The target is the RNA polymerase sigma factor 70 region 4 type 2 domain-containing protein from Alphaproteobacteria.

Target sequence: MTASSAADGPIGNEGGCGDPADPPCDFDDAELEAILREFIGTLIGLLQPHCAEVVWRAEILDQTPPEIAQEMKLSERTVTERLRAGRSALLHLVMMTLQPPSEA

Starting binder sequence: PSIREVALEQFDEIVEKLKKKGIKVHYDSVKSVAERAIDLFEKFIKALIKALNDDDDDDDDDDDDDKEELREFLVQPLMDFFEQVIIRYLARNQ

Modelled complex:
């Protein structure tokens, strides 16, 4: 019937961890995603404001371009253009932190 | 080597750094959290690249190609992210 999750016996939820018998014992995926989003959100904050807001909505809030367009009162074309520019800038920020400084 | 392998090779250095700060480290649990964090980070970066490329065909989980190019450039941010995840994990379990 429902492939119920609890088939693996007495997985206690005590302690706030997911499950000591399973690998995710201390953080569930939602908590890890929240930490990742916090880190990425810091990087998004370094983008130009108009791109940062669109990228934040797409990557952190998981909104689709039509939803972002409706929320921000922009055309979908404008949203898509800002997403492309913002995602490229975000990836560039990530690449800058990886660039070996001794490459100079 | 994948981002996962590179990060796990650096993992022992992060654990030693935390131990020197007096933080108790339960190695197997911290490693498990780190592996899941790596997986989430890789998925995010892959999605970002895919959205930029719009691209067609590499669909079907062809992450490895995209990851290879990105992998060399993501090591340090990934290490910083891991350190933050591990620190938060240890703070909750200490």
């Amino acid at each position: 019937m429902t492939a119920s999750s609890a088939a693996d016996g007495p997985i206690g939820n005590e302690g706030g961890c997911g499950d000591p018998a399973d690998p995710p014992c201390d953080f569930d995926d939602a908590e890890l995603e929240a930490i990742l989003r916090e880190f990425i959100g810091t990087l998004i904050g370094l983008l130009q404001p108009h791109c940062a807001e669109v990228v934040w909505r797409a990557e952190i809030l998981d909104q689709t371009p039509p939803e972002i367009a409706q929320e921000m009162k922009l055309s979908e074309r404008t949203v898509t253009e800002r997403l492309r520019a913002g995602r490229s800038a975000l990836l560039h920020l990530v690449m800058m932190t990886l660039q070996p400084p001794s490459e100079a | 080597p994948s981002i996962r392998e590179v990060a796990l090779e650096q993992f022992d250095e992060i654990v030693e750094k935390l131990k020197k700060k007096g933080i108790k480290v339960h190695y197997d649990s911290v490693k498990s959290v780190a592996e899941r964090a790596i997986d989430l980070f890789e998925k995010f970066i892959k999605a970002l690249i895919k959205a930029l490329n719009d691209d067609d065909d590499d669909d079907d989980d062809d992450d490895d190609d995209d990851k290879e190019e990105l992998r060399e450039f993501l090591v340090q941010p990934l290490m910083d992210f891991f350190e933050q995840v591990i620190i938060r994990y240890l703070a909750r379990n200490q």

Every structure and outcome here is a computed prediction, and none has been measured in the laboratory.

## Candidate 1

Q: Gln10, in the binder's first helix, has no lasting contact with the target. How does predicted binding shift, if at all, with Gln10His?

A: It hardly shifts, and the starting design is kept. His10 finds no lasting partner either. Elsewhere, binder Lys67 and Arg71 now touch target Met96, and binder Leu70 touches target Leu93, with no clear benefit.

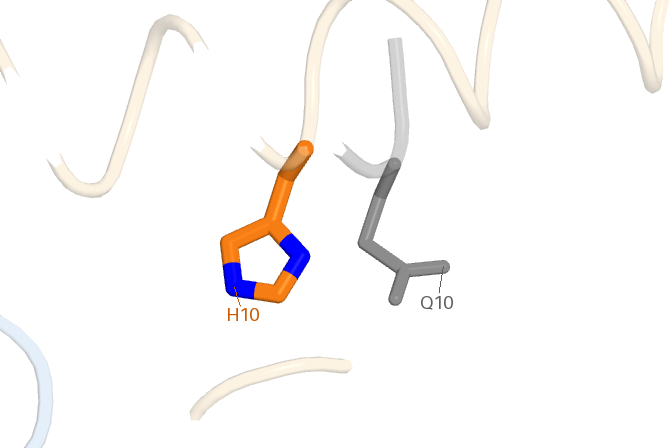
Gln10His, with the old side chain in gray and the new in orange; target residues would be blue, but none is near enough to draw. Only one of the repeated predictions is pictured each time, with dashes for its possible hydrogen bonds; the text goes by what most predictions agree on, which may be fewer bonds.

## Candidate 2

Q: In the binder's second helix, Leu40 rests on target Leu32 and Glu33, and Leu48 on target Arg87, Leu90 and Leu91. Glu72 and Leu74, in its third helix, have no regular partners. What happens to binding with Leu40Ala, Leu48Phe, Glu72Asp and Leu74Ile?

A: It is predicted to weaken, and the binder cannot be placed reliably. Alanine may leave a gap and phenylalanine may crowd a site suited to leucine, but the four effects cannot be separated.

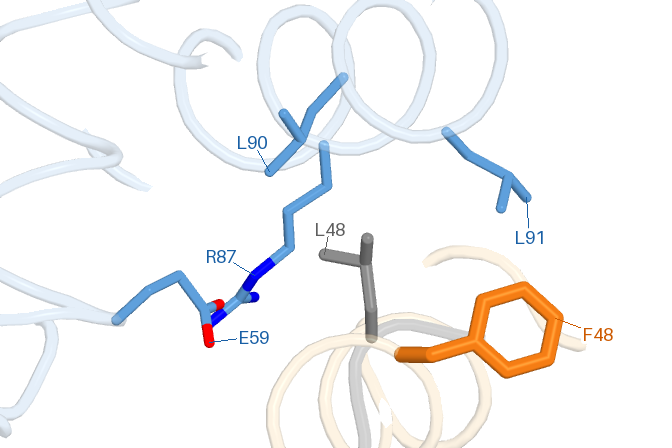
Leu48Phe laid onto the earlier pose, beside target Glu59, Arg87, Leu90 and Leu91.

## Candidate 3

Q: Binder Leu52, in the second helix, lies against target Arg87, Ser88 and Leu91 and makes a backbone hydrogen bond to target Arg84. Will the target be bound less tightly after Leu52Asp?

A: Yes, less tightly in the prediction, with no dependable binding arrangement. The nearby arginines might seem to invite an acid, but this spot probably needs a nonpolar side chain to cover target Leu91 and the carbon stalk of Arg87.

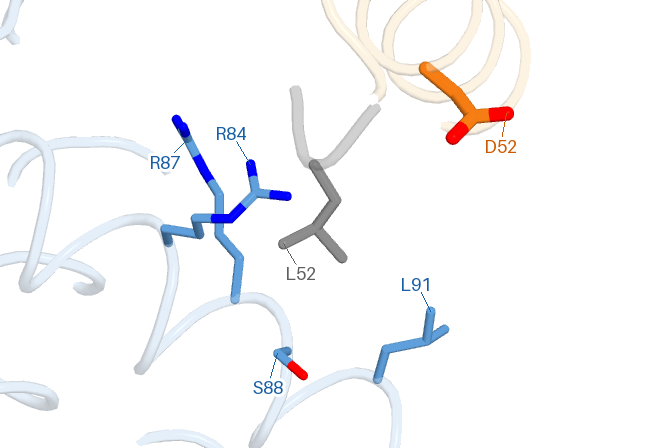
Leu52Asp laid onto the earlier pose, among target Arg84, Arg87, Ser88 and Leu91.

## Candidate 4

Q: Binder Ala37 grazes target Leu32, and Leu52 sits by target Arg84, Arg87, Ser88 and Leu91. In the binder's third helix, Pro77 brushes target Phe39, Val94 and Leu98, while Tyr89 leans on target Phe27. Do Ala37Gly, Leu52Ile, Pro77Ala and Tyr89Ile leave binding intact?

A: No, they impair modelled binding and leave the pose uncertain. Glycine can loosen a helix, and the isoleucines change the shape at 52 and remove an aromatic ring at 89. Any of the four mutations could contribute.

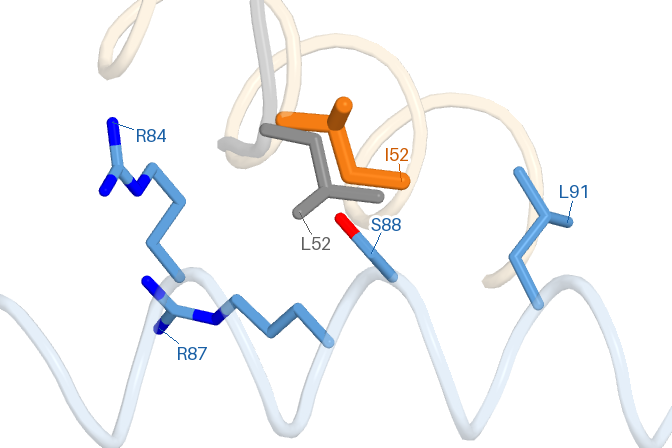
Leu52Ile beside target Arg84, Arg87, Ser88 and Leu91.

## Candidate 5

Q: Binder Arg36, in the second helix, hydrogen-bonds to the backbone of target Phe27, forms a salt bridge with Asp29 and touches Leu32. Binder Leu48 meets target Arg87, Leu90 and Leu91. How does binding shift with Arg36Val and Leu48Glu?

A: The prediction shifts downward, and no convincing complex emerges. Valine cannot make arginine's polar bonds, and glutamate would put a charge against the target's leucines. Either or both could be responsible.

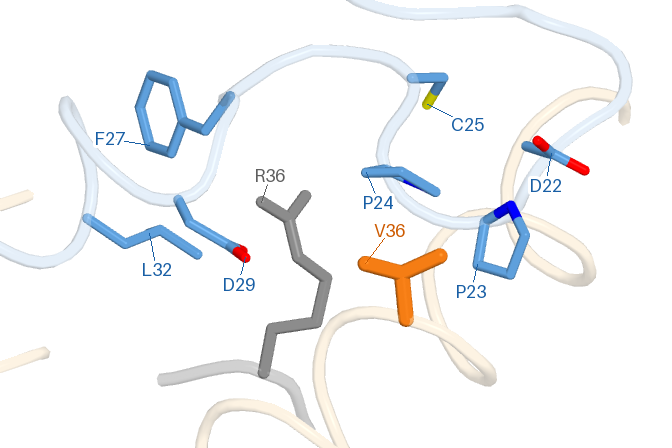
Arg36Val laid onto the earlier pose, near target Phe27, Asp29 and Leu32.

## Candidate 6

Q: What happens if binder Arg36, with its links to target Phe27, Asp29 and Leu32, is the only residue changed, through Arg36Tyr?

A: Predicted binding gets weaker, and the binder's placement is unsure. Tyrosine is large and can donate a hydrogen bond, but has no positive charge for target Asp29. Arginine's combination of charge, reach and hydrogen bonding seems to matter here.

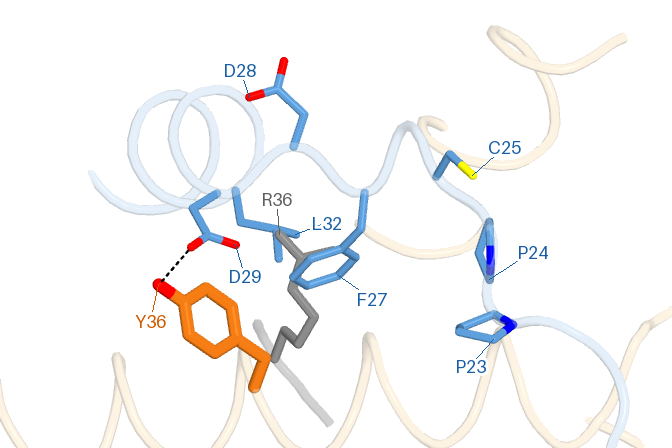
Arg36Tyr near target Phe27, Asp28, Asp29 and Leu32.

## Candidate 7

Q: Binder Ala51, in the second helix, sits against target Arg87. Will the target be bound less tightly after Ala51Met?

A: Yes, the computed binding is weaker, without a trustworthy pose. Alanine already reaches the target, so there may be too little room for methionine's longer side chain.

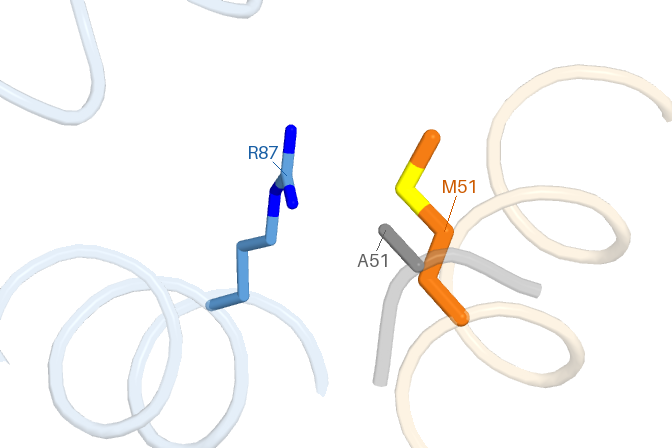
Ala51Met beside target Arg87.

## Candidate 8

Q: Binder Ala37, in the second helix, only skims target Leu32. Binder Phe81, in the third, presses on target Ile35, Leu36 and Phe39. Do Ala37Phe and Phe81Thr leave binding intact?

A: Yes, and they improve predicted binding, making this the best design so far. Phe37 covers target Leu32, Ile35 and Leu36, while Thr81 keeps only target Phe39. In effect, a ring on one helix takes over much of the nonpolar patch from a ring on the other. The smaller threonine may make room for it, though neither mutation is tested alone.

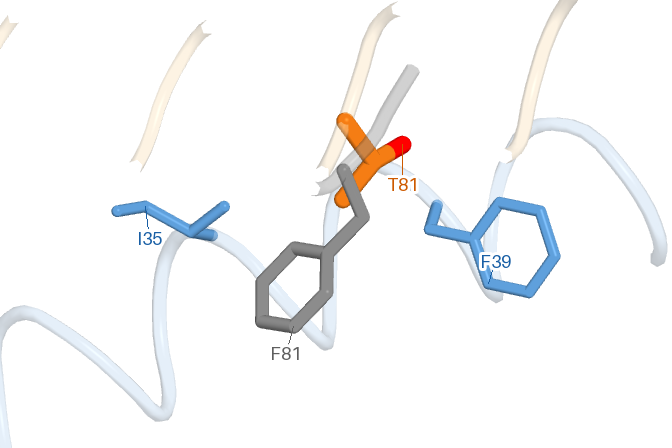
Phe81Thr, with the old binder laid onto the new pose, near target Ile35 and Phe39.

## Candidate 9

Q: In the best design so far, binder Phe44 in the second helix touches target Ile40. In the third helix, Leu70 touches target Met96, and Leu78 touches target Phe39 and Thr97. How does binding shift with Phe44Met, Leu70Phe and Leu78Gln?

A: It shifts sharply downward in the model, which finds no reliable placement. Several nonpolar contacts are altered together. Putting polar glutamine against target Phe39 is one plausible cost, but the loss of the ring at 44 or the added bulk at 70 could also matter.

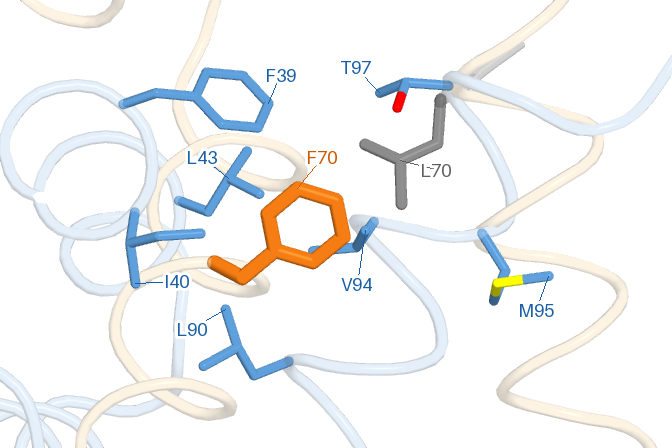
Leu70Phe laid onto the earlier pose, with target residues including Phe39, Leu43, Val94, Met95 and Thr97.

## Candidate 10

Q: Binder Phe41, in the second helix, now nestles among target Leu36, Phe39, Val94 and Leu98. Binder Leu48 meets target Arg87, Leu90 and Leu91, and binder Leu74 meets target Leu93 and Thr97. What happens with Phe41Lys, Leu48Ile and Leu74Phe?

A: Predicted binding gets much weaker, and the pose is in doubt. Burying lysine's charge in a hydrophobic pocket is a likely cause, although the two shape changes cannot be ruled out.

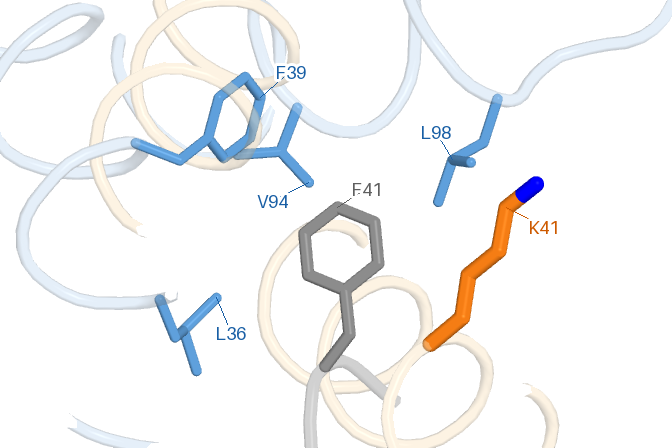
Phe41Lys laid onto the earlier pose, among target Leu36, Phe39, Val94 and Leu98.

## Candidate 11

Q: Binder Leu40 now rests on target Leu32. Will the target be bound less tightly after Leu40Lys?

A: No, it is expected to be bound about equally tightly, and Leu40 stays. Lys40 still touches target Leu32 and adds salt bridges to Asp29 and Glu33. Elsewhere, binder Asp58 pairs with target Arg84, which binder Leu52 also leans on. The acidic neighbors probably make lysine acceptable at 40, but salt bridges exposed to water often bring little net gain.

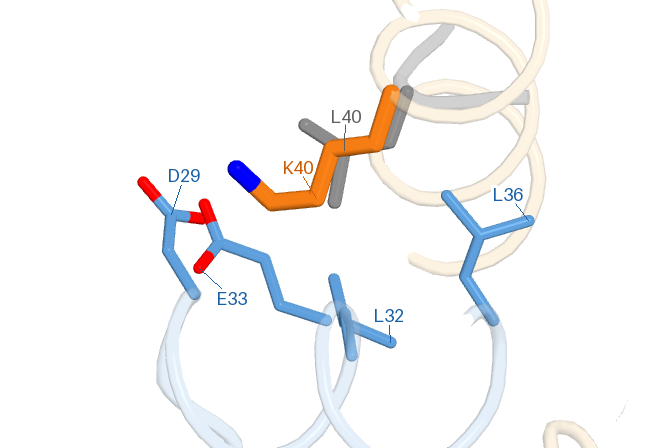
Leu40Lys near target Asp29, Leu32, Glu33 and Leu36.

## Candidate 12

Q: Binder Ile3, in the first helix, lies on target Met95 and Leu98, and binder Phe44 on target Ile40. Do Ile3Gln and Phe44Asn leave binding intact?

A: No, they severely impair computed binding, and no credible arrangement is found. Both put polar amides against greasy target surfaces, which probably sacrifices hydrophobic contact. The share due to each is unknown.

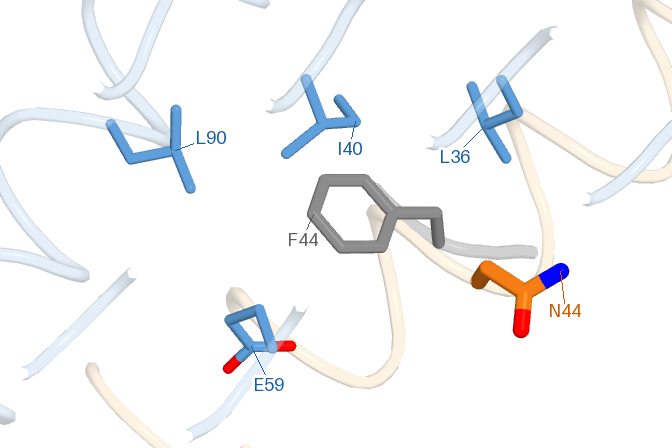
Phe44Asn laid onto the earlier pose, near target Leu36, Ile40, Glu59 and Leu90.

## Candidate 13

Q: In the binder's second helix, Phe37 covers target Leu32, Ile35 and Leu36, and Ile49 touches target Leu91. How does binding shift with Phe37Ala and Ile49Arg?

A: It is predicted to shift downward. Ala37 only brushes target Leu32 and Leu36, whereas Arg49 still reaches Leu91. Among other changes, binder Tyr89 leaves target Phe27 and binder Arg88 gains a salt bridge to target Glu31. With threonine at 81, neither position now offers a ring to the patch around target Ile35 and Leu36. That may explain the decline, though Arg49 could contribute.

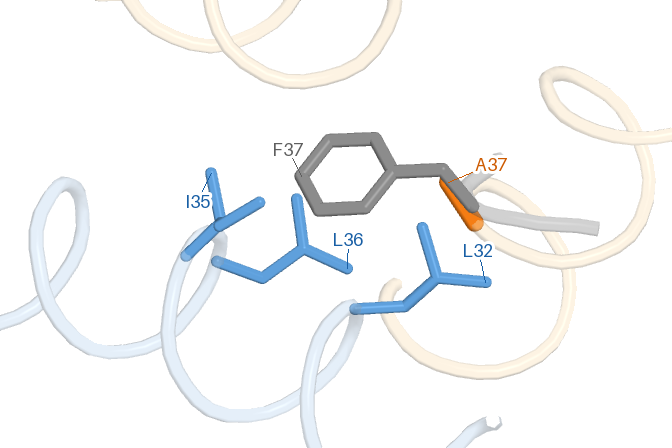
Phe37Ala beside target Leu32, Ile35 and Leu36.

## Candidate 14

Q: Gln10 and Glu13, in the binder's first helix, have no persistent target contacts. Phe73, in its third, now touches target Leu46. What happens with Gln10His, Glu13Ile and Phe73Tyr?

A: Predicted binding improves, and this becomes the best design so far. His10 just reaches target Thr97, Ile13 stays clear of the target, and Tyr73 remains on target Leu46. Binder Phe44 gains target Leu90 and binder Tyr89 gains target Asp26, while binder Pro77 loses target Phe39. These modest changes do not clearly explain the gain, and Gln10His alone made little difference to the starting design.

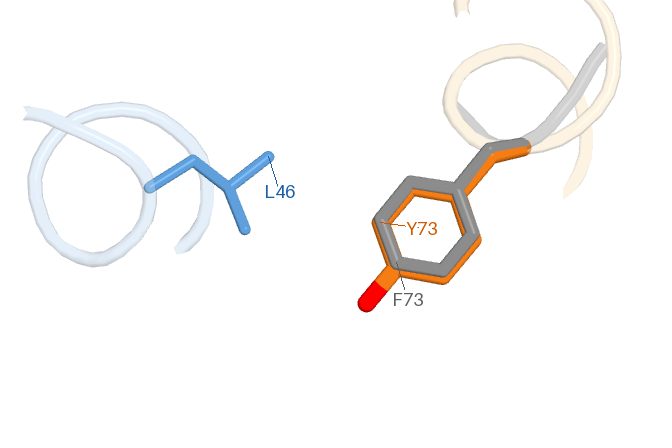
Phe73Tyr beside target Leu46.

## Candidate 15

Q: Pro1, at the binder's tip, touches target Pro100. Binder Asp62, in a loop, and Gln84, in the third helix, have no regular partners, while neighboring Val85 meets target Leu32 and Ile35. Will the target be bound less tightly after Pro1Gln, Asp62Ala, Gln84Lys and Val85Ile?

A: No, it is predicted to be bound more tightly, and all four mutations carry forward. Lys84 forms a salt bridge with target Glu38, and Ile85 stays on target Ile35. Gln1 only grazes target Pro100, and Ala62 has no lasting contact. Packing also rearranges: binder Pro77 gains target Phe39 and Thr42, binder Phe37 loses target Leu32, and binder Val75 replaces Leu74 and Leu78 on target Thr97. The new charge pair plausibly helps, but its effect is not isolated.

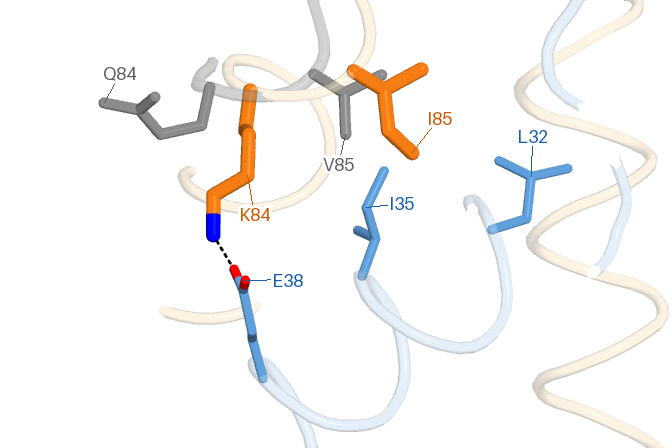
Val85Ile and Gln84Lys near target Leu32, Ile35 and Glu38.

## Candidate 16

Q: Binder Pro77, within the third helix, now lies against target Phe39, Thr42 and Leu43. Does Pro77Glu leave binding intact?

A: Yes, and it improves modelled binding, so it is kept. Glu77 retains only target Thr42. Binder Val6 also loses target Pro100, and binder Arg92 loses target Cys25, so the contacts do not account for the gain. Proline lacks the backbone hydrogen that a regular helix needs, and replacing it may steady this one. The earlier Pro77Ala came with three other mutations and cannot test that idea.

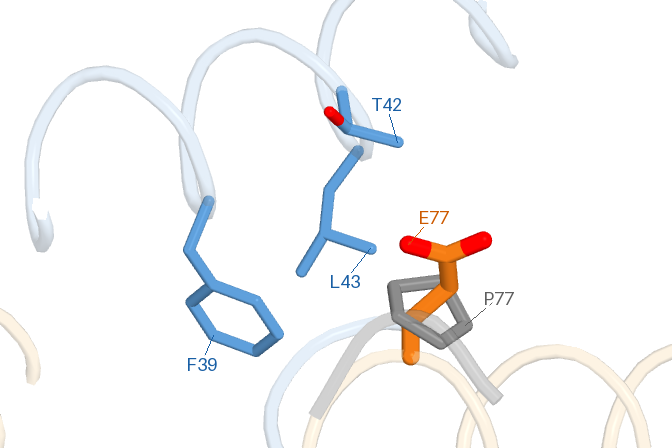
Pro77Glu near target Phe39, Thr42 and Leu43.

## What the target wants

Candidate 16 is the best design overall, with a confidently modelled interface and far better predicted binding than the start. It carries Pro1Gln, Gln10His, Glu13Ile, Ala37Phe, Asp62Ala, Phe73Tyr, Pro77Glu, Phe81Thr, Gln84Lys and Val85Ile.

Final binder sequence: QSIREVALEHFDIIVEKLKKKGIKVHYDSVKSVAERFIDLFEKFIKALIKALNDDDDDDDDADDDDKEELREYLVQELMDTFEKIIIRYLARNQ

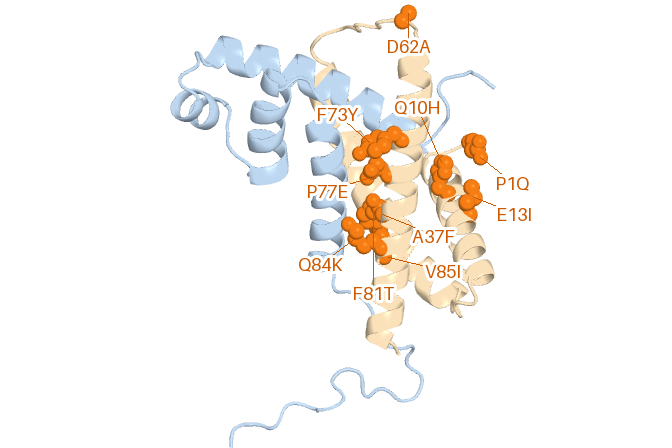
The final complex, with the target in pale blue, the binder in pale orange and the side chains that differ from the start as orange spheres.

The predictions favor a hydrophobic core supplied largely by the binder's second helix. Phe37, paired with a small Thr81, covers target Ile35 and Leu36. Phe41 fills the pocket of target Leu36, Phe39, Val94 and Leu98, and Phe44 meets target Ile40 and Leu90. Leu48, Leu52 and a small Ala51 fit the stretch around target Arg87 and Leu91. From the other helices, Ile3 covers target Leu98 and Leu78 meets target Phe39. Much of this evidence comes from combined mutations, with single changes supporting Ala51 and Leu52 directly.

Around that core, the predictions favor binder Arg36 for target Asp29 and the Phe27 backbone, and glutamate over proline at 77. The best design also pairs Lys84 with target Glu38 and Arg92 with target Glu31, and rests Tyr89 on target Phe27. Position 40 accepts leucine or lysine about equally.

The predictions argue against replacing Arg36 with an uncharged residue, adding bulk at 51 or putting an acid at 52. With less certainty, they also discourage shrinking Phe37 while 81 is small, reshaping Leu48, and placing polar or charged side chains at binder positions 3, 41, 44, 48 and 78.